The starting design is a nanobody that has no well-defined predicted position on its target, a cysteinyl-tRNA synthetase from Planctomycetia (possibly just one domain of it). All structures and binding outcomes here come from computation, and none has been measured.

Target sequence: MTTITEGALAFDFPEGWHAAKYDKWIFYLNHFQNVFGGAKGVDILAINPNRHLWLIEVKDYRARPRQKARQLVEEVAIKVRDSLAGLAAARLRATDSDEVKMANRALSCRDMKVVLHLEQPIKPTRLHPIEDVSKLIQKLKQLLRAIDFHPRVTNRSEGNQFGWEVREV

Starting nanobody: QVQLQESGGGLVQAGGSLRLSCAASGSIGKIYLMGWYRQAPGKLRELVAAINSRGITVYADSVKGRFTISRDNAKNTVYLQMNSLKAEDTAVYYCNAIAGTIYDTREYWGQGTQVTVSS

In silico complex, binder last:
Amino acid sequence: MTTITEGALAFDFPEGWHAAKYDKWIFYLNHFQNVFGGAKGVDILAINPNRHLWLIEVKDYRARPRQKARQLVEEVAIKVRDSLAGLAAARLRATDSDEVKMANRALSCRDMKVVLHLEQPIKPTRLHPIEDVSKLIQKLKQLLRAIDFHPRVTNRSEGNQFGWEVREV
Amino acid sequence: QVQLQESGGGLVQAGGSLRLSCAASGSIGKIYLMGWYRQAPGKLRELVAAINSRGITVYADSVKGRFTISRDNAKNTVYLQMNSLKAEDTAVYYCNAIAGTIYDTREYWGQGTQVTVSS
């Protein structure tokens, strides 16, 4: 079992998965975090036993103001695209051999899946309305159609349909 | 689990130097990445420097040439030599460690140490 922490959440991947916190790769920190004014990459990469690449972005708005829906979906789309470009670059140019191996493994996958893991407040307010998940999915599909025709938005309360478990830490 | 103990913070005049240390202890396991982040009041936490188990380093542009990160793998300890300090370096400095490998990562944070640079 592999565990990746992201803020107040822990993502538990079963045996046979390969998962990495992509935004902590040395290659990412050297070339993406300090260039172009900020980080452009998803939080977690995961590869299941069937060689599906999962690109996972985590947003936890339970205690913080959320972005507008347009800004959120555009940010996710940019992070997904830049992660794929970063994997292609890391395959050839990363100096850490584990990062090269993971990049090669990711780029040899049979399919790509995009997940926005979104935690929203249980009780909406005028200042913190809950966004309609179906509308987020529709907007993500439009921006990501060449990558994943069926992007998903999920949370802890929907159960984990994708093969990993998420718990609060 | 891993516990991080920072030391070496304090008050220093501009142009001066400080050396921060962070020792990782607890559960036996490989520490893939160790580094330093800083946070000034009202600002987001930002990366200062990091070094992996193979000695590959990264620095924020604002500290390149002035700060040097180094690591003693046998002691699971990371050091940050901070030279030519400026007022804008004033912040709480947090040690960060990524235990395991890139395939099995757990992130840990220290409690922070204050660095104050006076004019």

Residues are numbered sequentially along each chain, not by an antibody scheme. Each round alters the working design, meaning the best one so far.

## Round 1: positions 96 and 102

The binder's CDR3 takes two substitutions, asparagine 96 to glutamine and isoleucine 102 to tyrosine. Neither original residue has a dependable contact. The predicted effect on binding is a loss. The variant also lacks a settled pose, so contacts cannot explain the result, and the starting design stays.

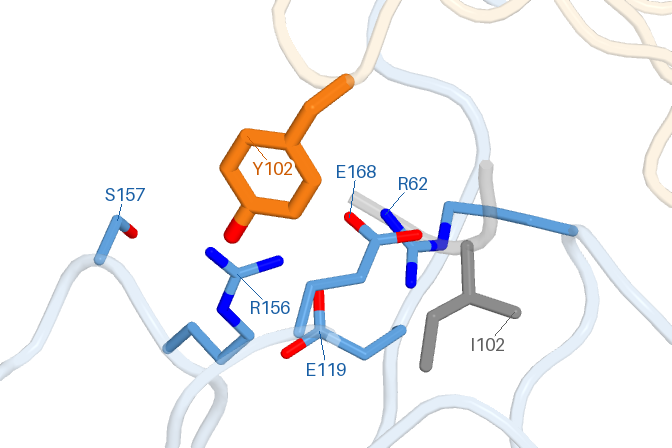
Isoleucine 102 to tyrosine near target Arg62, Glu119 and Arg156, with the old binder laid onto the new pose (old side chain gray, new orange, target blue). Throughout, dashed lines are the polar contacts of just the one model drawn; the discussion ignores those that don't recur across predictions.

## Round 2: positions 98 and 105

Still in CDR3, and with no reliable contacts to start from, isoleucine 98 changes to leucine and threonine 105 to asparagine. Of the two designs, the variant is the better predicted binder, and it becomes the working design.

A pose now emerges. Leu98 rests against target Lys24, while Asn105 forms a backbone-to-backbone hydrogen bond with target Thr3. Both outgoing residues branch close to the backbone, so replacing them may help the loop fit, though neither substitution can take sole credit.

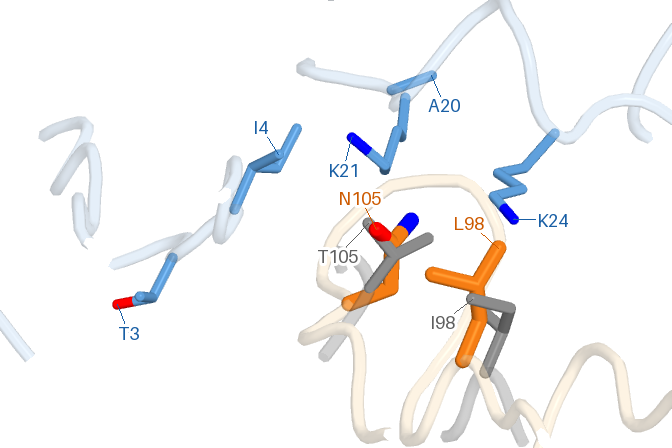
Isoleucine 98 to leucine and threonine 105 to asparagine, with target Thr3, Lys21 and Lys24.

## Round 3: positions 33 and 56

Leucine 33 to aspartate alters a CDR1 residue lying against target Lys24 and Ile26. Isoleucine 56 to valine shortens a CDR2 residue touching target Thr95 and Asp96. Predicted binding falls sharply, and the pair is dropped.

The pose becomes uncertain. Placing a charge beside the target's nonpolar Ile26 is a plausible cost, as is losing some packing at position 56.

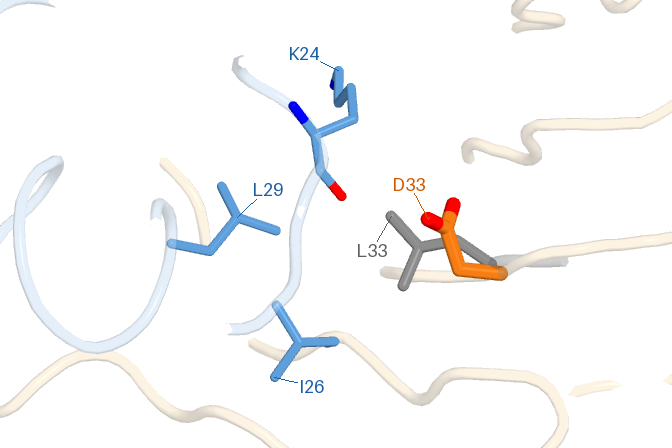
Leucine 33 to aspartate near target Lys24, Ile26 and Leu29, with the variant laid onto the earlier pose.

## Round 4: positions 105 and 106

Asparagine 105 to threonine comes with arginine 106 to glycine. The asparagine bonds to target Thr3 through its backbone, and the arginine lies on target Thr3 and Thr5, near the like-charged Arg167. Applied to the working design, the pair disfavors predicted binding and is set aside.

No dependable pose remains. Glycine removes any charge repulsion, but it also gives up packing and probably loosens the loop.

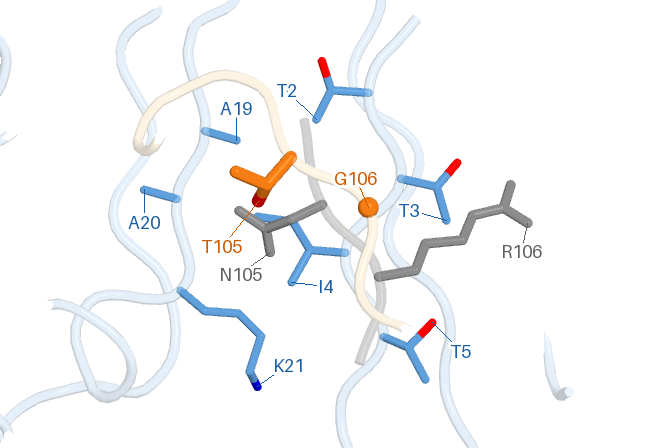
Asparagine 105 to threonine and arginine 106 to glycine, beside target Thr2 through Thr5.

## Round 5: positions 54 and 105

Arginine 54 to lysine changes a CDR2 residue that forms salt bridges with target Asp96 and Asp98 and a hydrogen bond with Ser97. Asparagine 105 to serine changes the backbone partner of target Thr3. Modelled engagement strengthens, and both substitutions carry forward.

Lys54 keeps the arginine's interactions and also packs against target Asp96, which gains a hydrogen bond from binder Tyr32. Ser105 only grazes the target, and binder Leu33 and Asp104 each lose a packing contact. Lysine's fit in this acidic patch seems the likelier benefit, though it is not tested alone.

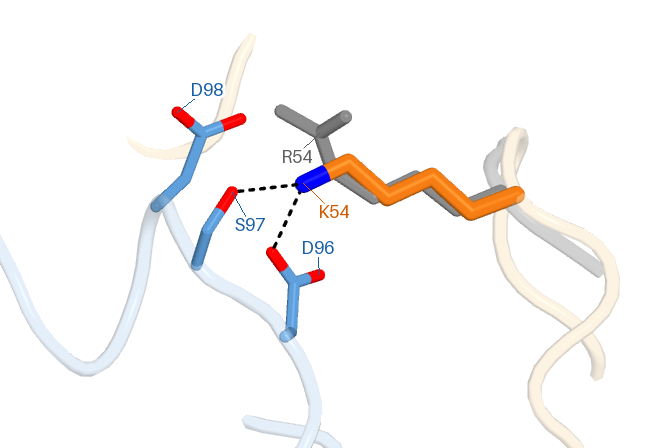
Arginine 54 to lysine, with target Asp96, Ser97 and Asp98.

## Round 6: position 105

Serine 105 to tyrosine enlarges a residue that brushes target Thr3, Ile4, Thr5 and Lys21. The prediction is a large loss, so serine stays. The variant has no reliable pose, suggesting that a bulky ring cannot fit where the loop approaches the target's strand.

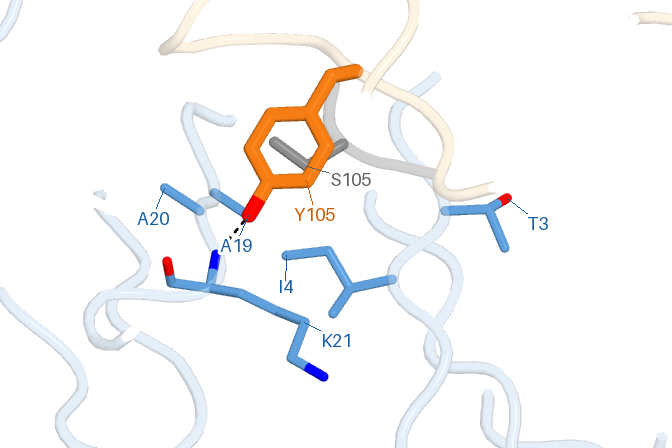
Serine 105 to tyrosine, with target Thr3, Ile4, Ala20 and Lys21.

## Round 7: positions 32 and 98

Tyrosine 32 to phenylalanine alters a CDR1 residue hydrogen-bonded to target Asp96 and Glu99. Leucine 98 to phenylalanine alters one resting on target Lys24. The working design is by far the better predicted binder and is retained.

The variant finds no settled position. Phenylalanine lacks the hydroxyl that can bond to acidic side chains, and a ring at 98 may crowd the target's lysine. Either could account for the result.

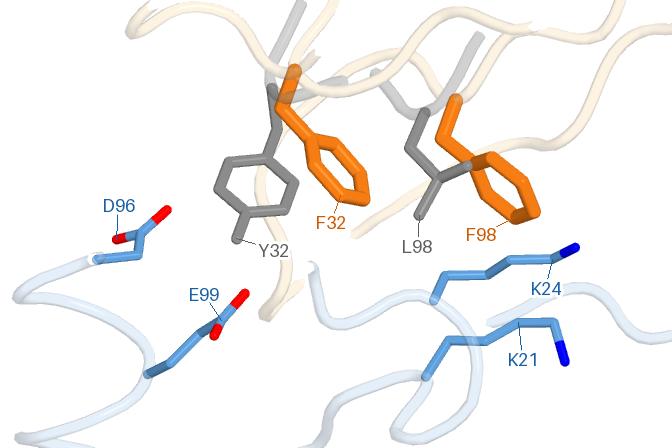
Tyrosine 32 and leucine 98 each to phenylalanine, with target Lys21, Lys24, Asp96 and Glu99.

## Round 8: position 104

Aspartate 104 to threonine replaces a CDR3 residue in faint contact with target Thr2, Thr3 and Ala19. Predicted binding is essentially flat, and aspartate remains. Threonine likewise just skims target Thr2 and Thr3, so the charge here appears to contribute little.

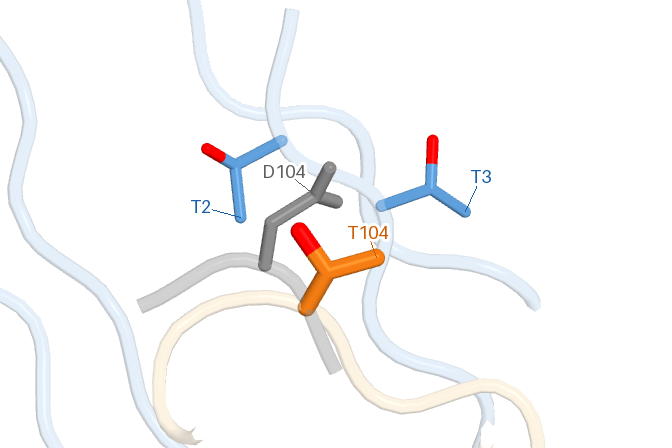
Aspartate 104 to threonine, with target Thr2 and Thr3.

## Round 9: positions 102 and 105

Isoleucine 102 to valine trims a side chain packed against target Trp25, Asp98 and Glu99. Serine 105 to aspartate adds a charge where the binder lightly touches target Thr3 through Thr5 and Lys21. Together they strongly disfavor predicted binding and are discarded.

The pose is again uncertain. Valine may underfill the space beside the target's tryptophan, or aspartate may be costly to shield from water.

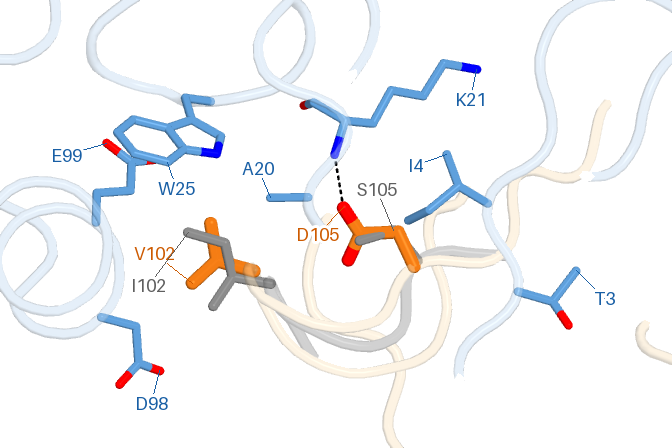
Isoleucine 102 to valine and serine 105 to aspartate, with target Thr3, Lys21, Trp25, Asp98 and Glu99.

## Round 10: positions 99 and 102

Alanine 99 to valine changes a CDR3 residue with no consistent target contact. Isoleucine 102 to phenylalanine changes the one against target Trp25, Asp98 and Glu99. Computed engagement intensifies greatly, making this the working design.

Phe102 keeps those neighbors and also reaches target Ala20 and Met102, while Val99 still has no steady partner. Binder Tyr103 and Asp104 gain packing on target His18 and Thr2, respectively. Binder Leu33 shifts from target Ile26 to Lys24, and binder Tyr32 loses its bond to target Glu99. The ring probably fills a partly hydrophobic pocket better, although valine could help by shaping the loop.

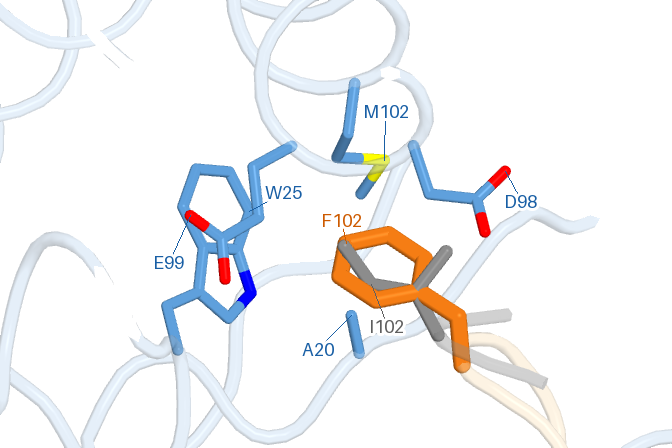
Isoleucine 102 to phenylalanine, with target Ala20, Trp25, Asp98, Glu99 and Met102.

## Round 11: positions 58 and 102

Valine 58 to alanine shortens a CDR2 residue lying on target Leu29 and Asn30, and phenylalanine 102 to arginine replaces the ring in the Trp25 pocket. The predicted result is a loss, so neither is kept.

Ala58 holds its contacts and adds target Ile26. Arg102 trades the pocket packing for a salt bridge with target Asp98. New backbone hydrogen bonds form to target Asn30 and Thr5, but binder Tyr32 and Asn96 lose their bonds to target Asp96 and Lys24. The new polar contacts apparently cannot repay what is lost.

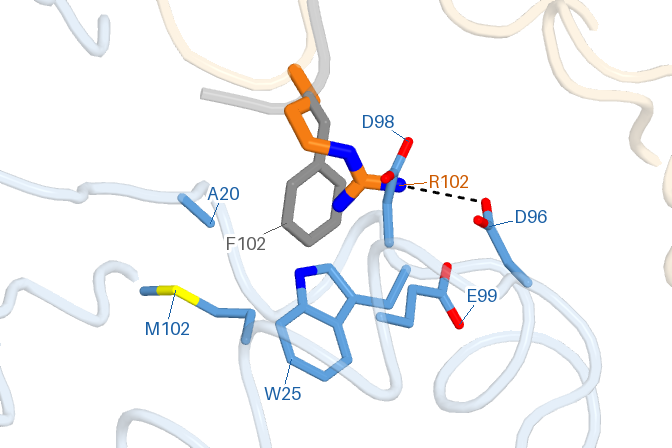
Phenylalanine 102 to arginine, with target Trp25, Asp98, Glu99 and Met102.

## Round 12: position 105

Serine 105 to asparagine alters a residue whose backbone by now pairs with target Thr3 and Thr5. The variant is the better predicted binder and becomes the working design.

Asn105 makes the same backbone bonds. Elsewhere, binder framework Leu47 gains contact with target Gln33, and binder Arg106 comes near the like-charged target Arg167. These contacts do not clearly explain the gain, but it suggests that lysine, rather than serine, helped in round 5.

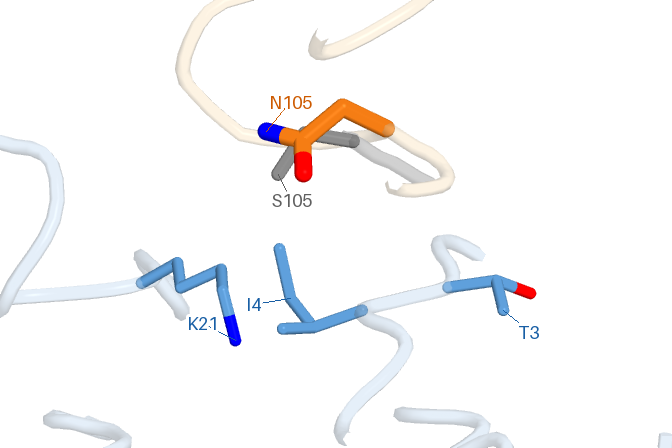
Serine 105 to asparagine, with target Thr3, Ile4 and Lys21.

## Round 13: positions 56 and 102

Isoleucine 56 to alanine shrinks a side chain touching target Asp96, and phenylalanine 102 to tyrosine adds a hydroxyl in the Trp25 pocket. Predicted binding drops steeply, and the working design stands.

Tyr102 keeps the ring's contacts and hydrogen-bonds to target Trp25, while Ala56 touches target Ile26 instead of Asp96. Binder Lys54 stops packing on target Asp96, and binder Tyr103 loses target His18 and Arg105. Either substitution may be disturbing its neighbors, outweighing the added bond.

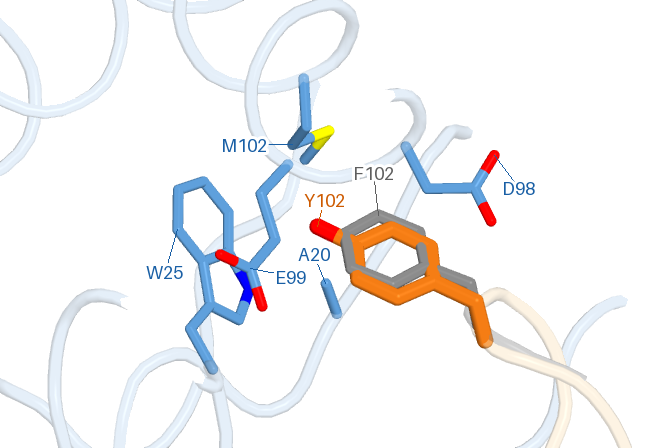
Phenylalanine 102 to tyrosine, with target Ala20, Trp25, Asp98 and Met102.

## Round 14: positions 33 and 102

Leucine 33 to methionine changes a residue against target Lys24, and phenylalanine 102 to tryptophan enlarges the ring in the Trp25 pocket. The pair heavily disfavors modelled binding and is not adopted.

Trp102 touches the same residues as before, while Met33 moves to target Ile26 and Leu29. Binder Tyr103 shifts from target His18 to Thr2 and Ala20, and binder Asn105 gains a backbone bond to target Lys21. Binder Tyr37 and Asn96 both lose hydrogen bonds to target Lys24, and that disruption is a likely cost.

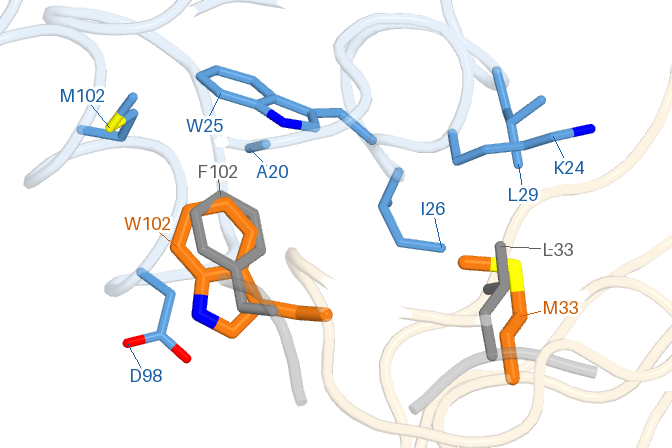
Leucine 33 to methionine and phenylalanine 102 to tryptophan, with target Lys24, Trp25, Ile26, Leu29 and Met102.

## Round 15: position 103

Tyrosine 103 to phenylalanine removes the hydroxyl from a CDR3 residue that packs on target His18 and Met102 and hydrogen-bonds to Arg105. Predicted engagement wanes, so tyrosine stays. Phe103 retains only target His18. With no other substitution involved, this points to the hydroxyl as a useful bond that may also position the ring.

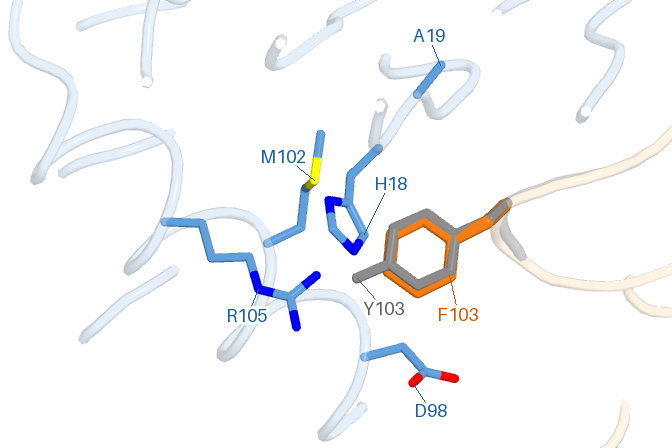
Tyrosine 103 to phenylalanine, with target His18, Met102 and Arg105.

## Round 16: positions 105 and 107

Asparagine 105 to isoleucine alters the backbone partner of target Thr3 and Thr5. Glutamate 107 to arginine reverses the charge of a CDR3 residue that forms salt bridges with target Lys21 and Lys24, makes a backbone bond to Thr5 and sits near Glu6. The prediction is a large loss, and both are rejected.

No reliable pose survives. Arginine would face two target lysines, making repulsion a likely cause, though the branched isoleucine may contribute.

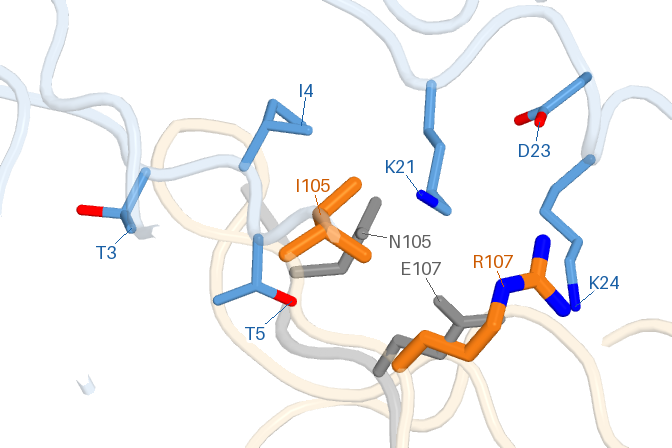
Asparagine 105 to isoleucine and glutamate 107 to arginine near target Thr3, Thr5, Lys21 and Lys24, with the variant laid onto the earlier pose.

## What this target wants

The best design comes from round 12. It carries arginine 54 to lysine, isoleucine 98 to leucine, alanine 99 to valine, isoleucine 102 to phenylalanine and threonine 105 to asparagine. Its interface is confidently modelled, and its predicted binding far exceeds that of the start.

Final nanobody: QVQLQESGGGLVQAGGSLRLSCAASGSIGKIYLMGWYRQAPGKLRELVAAINSKGITVYADSVKGRFTISRDNAKNTVYLQMNSLKAEDTAVYYCNALVGTFYDNREYWGQGTQVTVSS

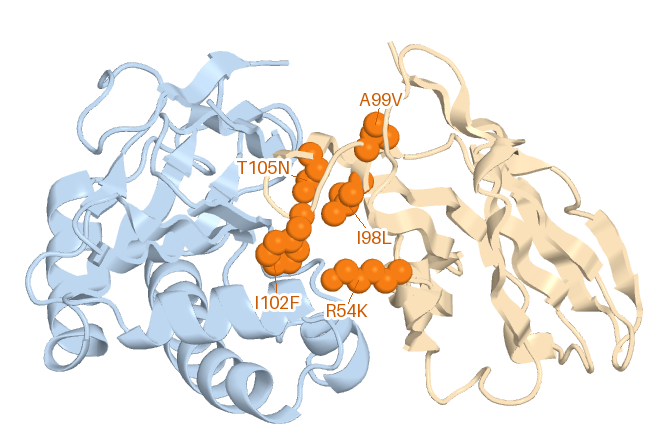
The whole final complex, with the target pale blue, the binder pale orange and side chains that differ from the start as orange spheres.

The predictions favor a CDR3 that places phenylalanine at 102, against target Trp25 and Met102, and tyrosine at 103, bonded to target Arg105. The binder's backbone then follows target Thr3 and Thr5, with asparagine preferred at 105 and some latitude at 104.

They also favor matching the target's charges. Its Lys21 and Lys24 meet binder Glu107 and Leu98, and its Lys24 is further held by binder Leu33, Tyr37 and Asn96. The acidic patch at target Asp96 and Asp98 suits a positive residue at binder position 54, supported by binder Tyr32, Asn52 and Ile56. Binder Leu47 and Val58 add nonpolar packing on target Leu29.

The predictions argue most directly against a bulky ring at binder position 105 and against removing the hydroxyl at 103. With less certainty, because these substitutions came in pairs, they discourage a smaller, larger or more polar residue than phenylalanine at 102, a shorter one at 56, a negative charge at 33 and a positive charge at 107.